# Side-chain requirements for a nanobody against D-aminoacyl-tRNA deacylase

A site built from helices, strands and loops poses a mixed chemical problem: a binder must cover nonpolar side chains while supplying hydrogen-bond partners to the polar groups it shields from water. Here the site lay on D-aminoacyl-tRNA deacylase from Deuterostomia, and the binder was a nanobody. All structures and binding outcomes below were computed, and none was measured experimentally.

Target sequence: MTEKGSGPVARTVLQQCLQARLQVKPAEENSEAQFVQIDRGMVIYICFFKGATDDILPKMVSTLLNLRLCESDSGKMVSVLELPGSLLIVPQATLGGKAKGRAMQYHNNISKEDGLRLYRRLCFSV

Starting nanobody: DVQLVESGGGVVQPGGSLRLSCVASGYTYPPLAMGWYRQAPGKEREKVAHIVIDGSTNYADSAKGRFTISRDESKNTVYLQMNSLRPEDTAAYYCRAFGVGATGGYWGQGTLVTVSS

Numbering is sequential along each chain and follows no antibody scheme. Residues belong to the nanobody unless identified as the target's. In the starting model, the binding loop CDR1 lay near the target's C-terminal segment, CDR2 faced the helix carrying target Val61 and Ser62, and CDR3 reached the strand around target Leu87.

## The edges of CDR1 and CDR2

Introducing Gly26Ala into the starting nanobody improved its predicted grip on the target. Gly26 had only grazed target Val126, and alanine made no persistent contact. Elsewhere, Asp54 gained packing against target Ser62, while Lys47 and Phe98 lost some of theirs. These contacts did not explain the gain. The design became the current lead.

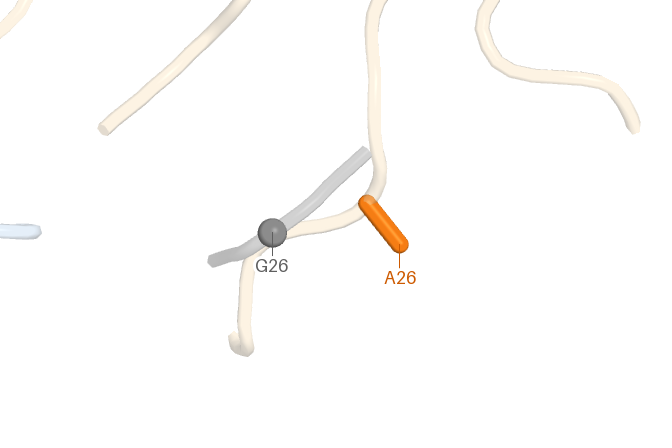
The Gly26Ala site is shown with the old residue in gray and the new one in orange; target residues, blue in close-ups, are too distant to appear here. Here and below, any dashes link polar atoms that lie close in one sampled model; the text goes by what most predictions agree on, which may be fewer bonds.

The predicted effect of Ser56Gln on affinity was detrimental. Glutamine kept serine's hydrogen bond to target Ser62, but Asp54 lost its hydrogen bond and packing with that residue, and Ile53 parted from target Val61. The longer side chain may have crowded its CDR2 neighbors. Ser56 was retained.

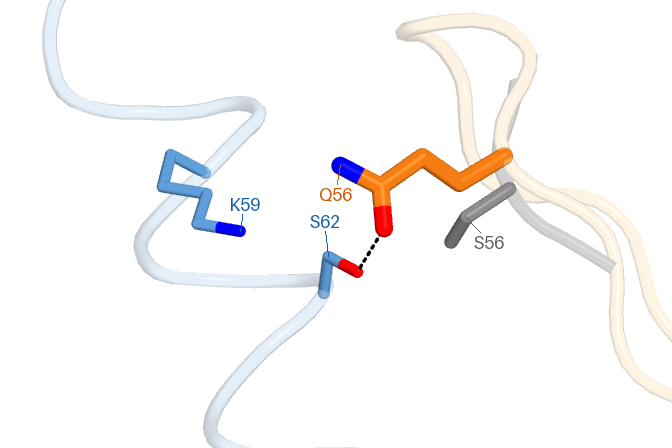
Ser56Gln is shown beside target Lys59 and Ser62.

## CDR3 and the target strands

With Phe98Asp, the nanobody was expected to bind less avidly than the current lead. Phenylalanine had rested against target Leu81 and Pro84, whereas aspartate kept only the leucine contact. Placing a carboxylate on this nonpolar patch probably cost more than a new hydrogen bond from Thr103 to the backbone of target Gln37 could repay. Phe98 stayed.

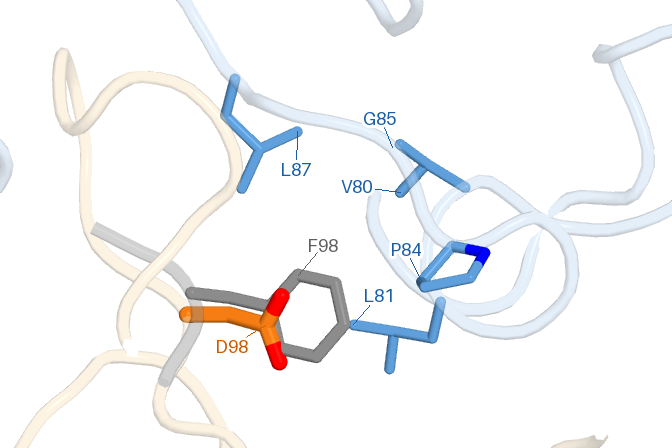
Phe98Asp is shown with target Val80, Leu81, Pro84, Gly85 and Leu87.

For the design combining Val100Ala and Gly101His, predicted affinity rose above that of the current lead. Both original residues had only skimmed the target. Ala100 now nestled against target Ile89 and Cys123, while His101 contacted target Val36, Leu88 and Cys123. His101 also paired backbone to backbone with target Leu87 and hydrogen-bonded to the backbone of target Ile89. A closer fit along the strand plausibly explained the gain, although neither substitution was tested alone. Both were carried forward.

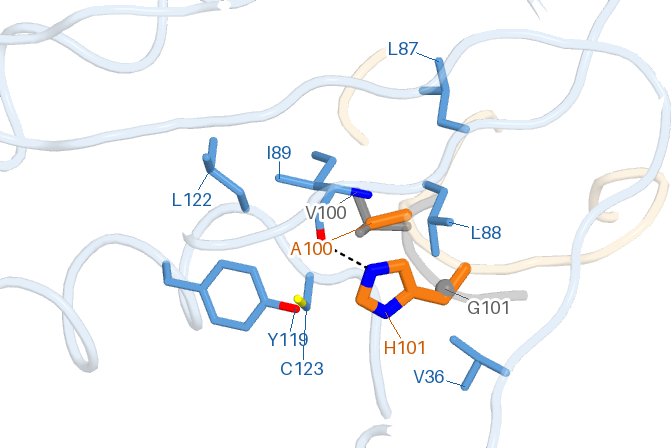
Val100Ala and Gly101His are shown with target Val36, Leu87, Leu88, Ile89 and Cys123.

## CDR1 and CDR2 along the target helices

Adding Ala26Trp, Pro31Trp and His50Ile to the current lead loosened its modelled grip. Trp26 found no stable partner, and Trp31 kept proline's contact with target Phe124 while also reaching target Val126. Ile50 still lay against target Leu81 but could not reproduce histidine's hydrogen bond to target Asn66, although Asn58 gained one. Tyr29 also lost its packing against target Arg120 and Arg121. Either loss may have contributed, and none of the substitutions was kept.

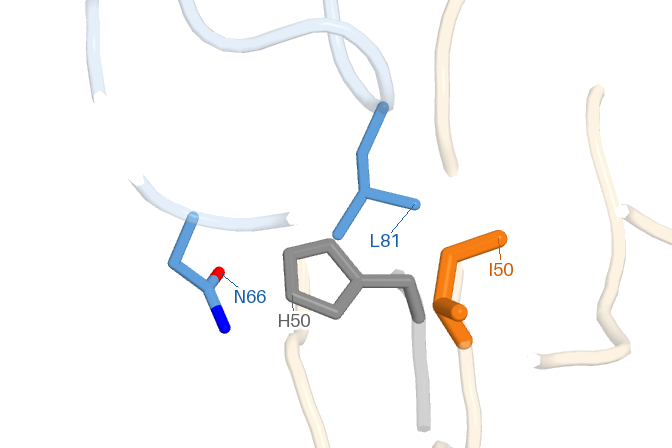
His50Ile is shown with target Asn66 and Leu81.

The computed effect of Leu32Tyr with Thr103Arg was strongly detrimental. Tyr32 contacted target Val61 and Leu122, as leucine had. Arg103 only brushed target Gln37, giving up threonine's hydrogen bond to that residue's backbone and its packing against target Asp39. The penalty could have come from these losses, from fitting a larger, more polar ring into a nonpolar site, or from both. The current lead was unchanged.

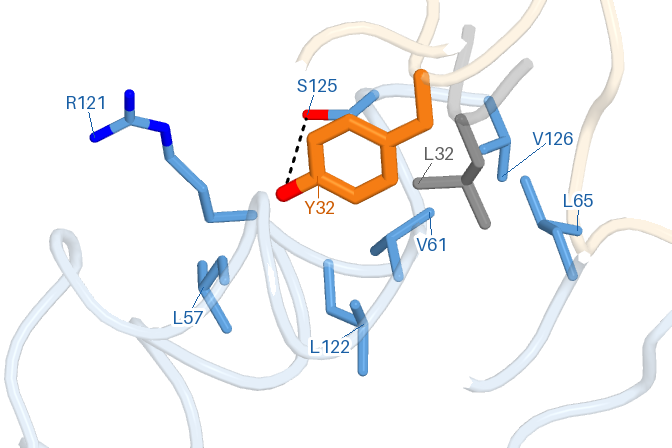
Leu32Tyr is shown among target Leu57, Val61, Leu65, Arg121 and Leu122.

With Val52Ser and Ile53Asp, the nanobody was predicted to bind far less avidly. Val52 had covered target Val61 and Ser62, and Ile53 had covered target Pro58 and Val61. The design could not be placed reliably on the target, so its new contacts were unknown. Polar replacements probably removed hydrophobic cover from this helix, and the pair was discarded.

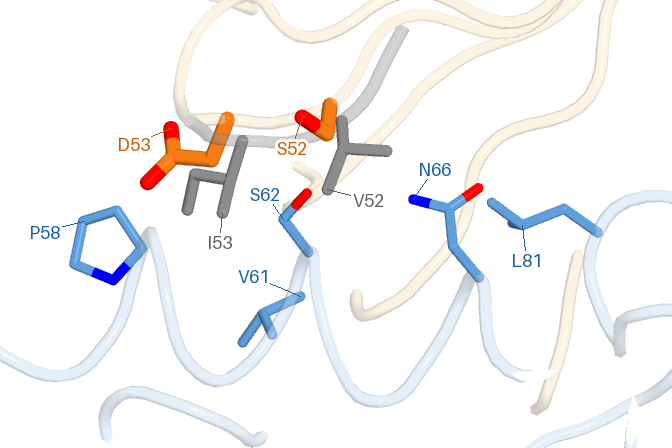
Val52Ser and Ile53Asp are laid onto the earlier design's pose beside target Pro58, Val61 and Ser62.

## CDR3 and the target's C-terminal segment

The design carrying Pro30Arg, Ala100Ser and Thr103Met surpassed the current lead in predicted affinity. Pro30 had scarcely reached target Phe124. Arg30 packed against it and hydrogen-bonded to the backbones of target Arg121 and Cys123, despite the like charge of the nearby target arginine. Unlike proline, arginine has a backbone NH, which may have helped the chains pair.

Ser100 preserved alanine's packing and added a hydrogen bond to the backbone of target Ile89, while His101 lost its own bond there. Met103 exchanged threonine's contacts for packing against target Gln37 and Ile38. The contributions could not be separated, and all three substitutions entered the current lead.

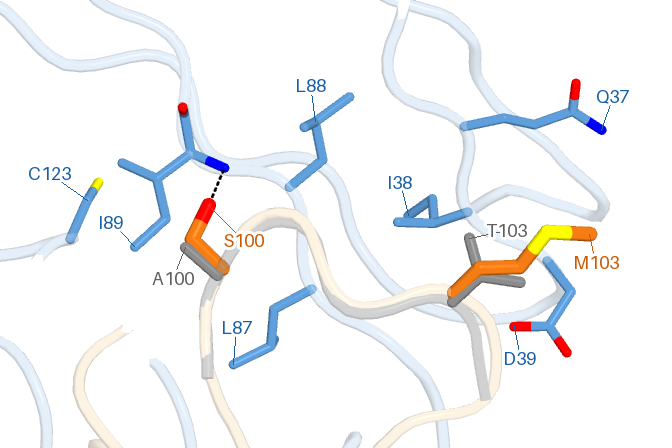
Ala100Ser and Thr103Met are shown with target Gln37, Ile38, Asp39, Ile89 and Cys123.

Grafting Phe98Leu and Gly99Gln onto the current lead left its predicted grip about the same. Leu98 kept the contact with target Leu81 and traded target Pro84 for target Leu65 and Leu87. Gln99, like glycine, hardly engaged target Leu87. Alongside the aspartate result, this suggested that nonpolar character mattered more than aromaticity at position 98. Neither substitution was adopted.

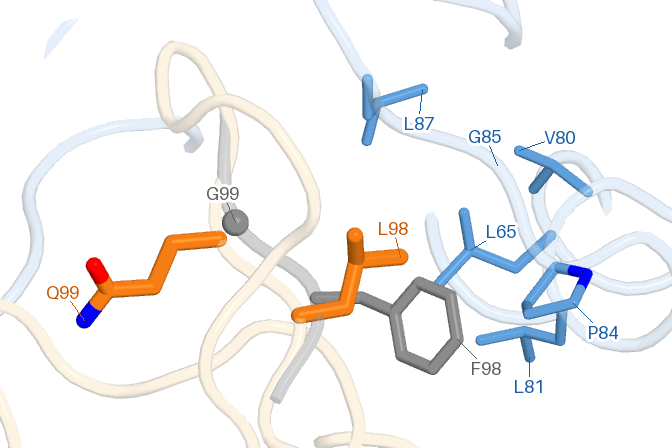
Phe98Leu and Gly99Gln are shown with target Leu65, Leu81, Pro84 and Leu87.

## Nanobody position 32 and its CDR1 neighbors

The expected effect of Leu32Tyr with Ser100Lys was a large loss of affinity. Tyr32 retained leucine's partners, reached target Ser125 and hydrogen-bonded to the backbone of target Arg121. Lys100 left target Ile89, instead pairing with the backbone of target Cys123 and touching target Phe124. The nanobody shifted, and Tyr27 and Thr28 lost their hydrogen bonds to target Ser125. The bulkier residues seemed to gain local contacts at the expense of the overall fit, and they were not kept.

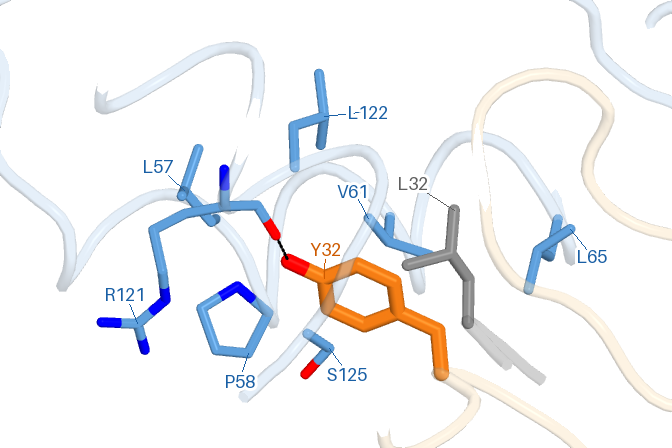
Leu32Tyr is shown with target Val61, Arg121, Leu122 and Ser125.

With Leu32Pro and Ile53Lys, modelled binding was far weaker. Leu32 and Ile53 had both leaned on target Val61, but no dependable arrangement emerged for their replacements. Proline may have distorted CDR1, and lysine would have brought charge to a nonpolar surface. The current lead stood.

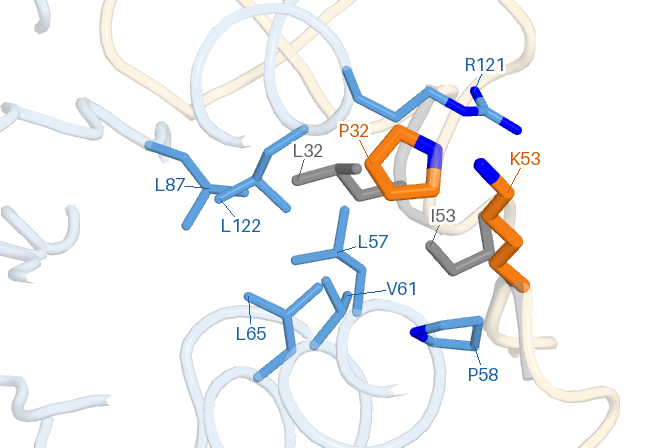
Leu32Pro and Ile53Lys are superimposed on the earlier design's pose near target Pro58, Val61 and Leu122.

For the design with Arg30Tyr, Leu32Phe and Asp54Ser, predicted affinity sank far below that of the current lead. The substitutions removed residues that had engaged the target's C-terminal segment, target Val61 and Leu122, and target Pro58 and Ser62, respectively. The resulting complex was too uncertain to show which change mattered, and the design was set aside.

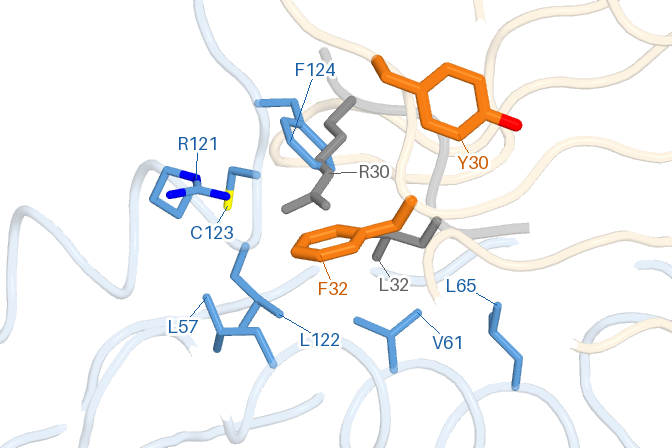
Arg30Tyr and Leu32Phe are shown with target Val61, Arg121, Leu122, Cys123 and Phe124.

Introducing Tyr27Ser and Leu32Ser greatly loosened the predicted grip. Position 27 lost its backbone hydrogen bond to target Ser125, and Ser32 touched target Val61 but no longer target Leu122. The binding orientation changed, with Thr28 and Tyr29 leaving target Phe124. Serine was plausibly too small and polar to stand in for Leu32, although position 27 may have shared responsibility. Both original residues were retained.

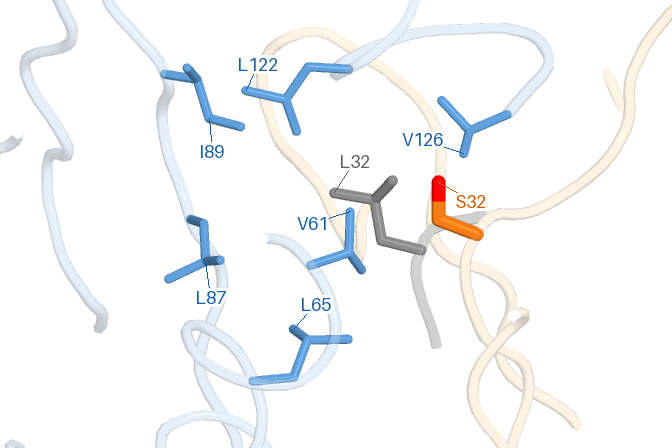
Leu32Ser is shown among target Val61, Leu65, Leu87, Ile89 and Leu122.

The predicted effect of Tyr29Ser was strongly detrimental. Tyrosine had packed against target Phe124 and made a backbone hydrogen bond to target Ser125, whereas serine made only glancing contact with this segment. Tyr27 and Thr28 also lost their hydrogen bonds to target Ser125. The ring therefore appeared to hold the surrounding backbone in place, and Tyr29 stayed.

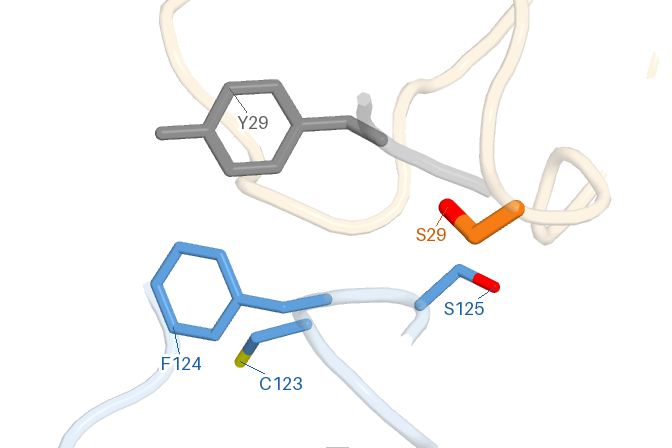
Tyr29Ser is shown with target Cys123, Phe124 and Ser125, with the old binder laid onto the new pose.

## CDR2 and the base of CDR3

With Ala26Gly, Val52Ile and Arg96Lys, the nanobody was expected to bind much as before. Position 26 had no lasting contact in either form. Ile52 stayed against target Ser62 and exchanged target Val61 for target Leu81. Lys96 still touched target Pro84 but lacked arginine's hydrogen bond to the backbone of target Gly85, and the salt bridge from Lys47 to target Glu82 disappeared. The contacts did not explain why these losses carried no clear cost. The substitutions were not adopted.

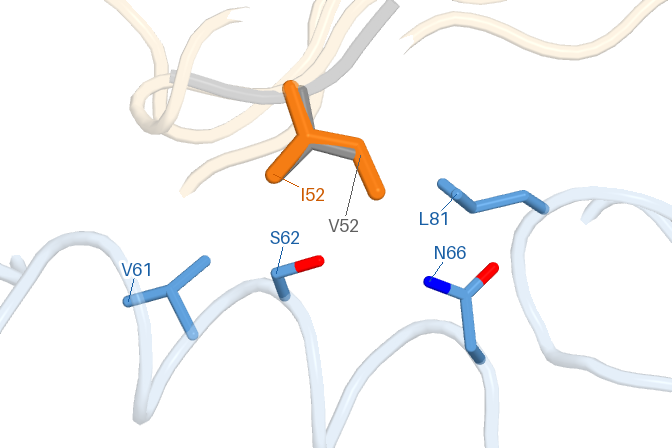
Val52Ile is shown with target Val61, Ser62, Asn66 and Leu81.

## The interface as a whole

The best design carried Gly26Ala, Pro30Arg, Val100Ser, Gly101His and Thr103Met. Its predicted binding was far better than that of the starting nanobody, and its interface was modelled with confidence.

Final nanobody: DVQLVESGGGVVQPGGSLRLSCVASAYTYRPLAMGWYRQAPGKEREKVAHIVIDGSTNYADSAKGRFTISRDESKNTVYLQMNSLRPEDTAAYYCRAFGSHAMGGYWGQGTLVTVSS

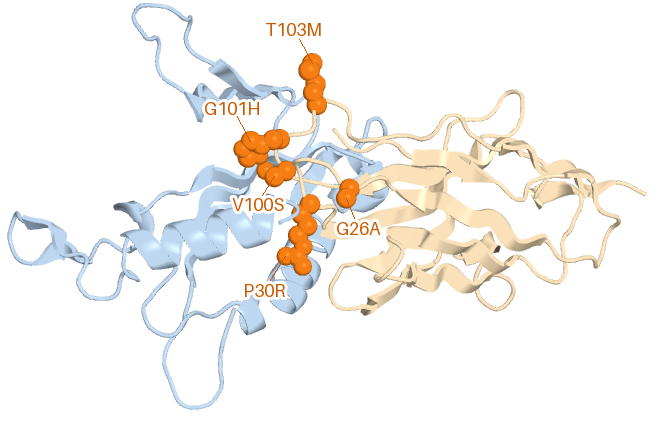
The final complex is shown with the target in pale blue, the nanobody in pale orange and the side chains that differ from the start as orange spheres.

The predictions favored backbone hydrogen bonding supported by side-chain packing. In CDR1, positions 27 to 30 ran along the target's C-terminal segment, with the clearest evidence supporting an aromatic Tyr29. In CDR3, a small residue at 100 together with His101 fitted the target strand from Leu87 to Ile89. Arg30 and Met103 were favored as part of a combination, and Ala26 for reasons the contacts left open.

The models also favored nonpolar side chains at 32, 52, 53 and 98, bordered by short polar residues at 54 and 56 facing target Ser62 and by His50 facing target Asn66. Leucine was the best-supported choice at 32: every design that replaced it was predicted to bind far worse, although each carried another substitution too. The predictions argued against charge on the nonpolar patches, a longer side chain at 56, a small one at 29, and added bulk that gained local contacts while displacing CDR1 from the target.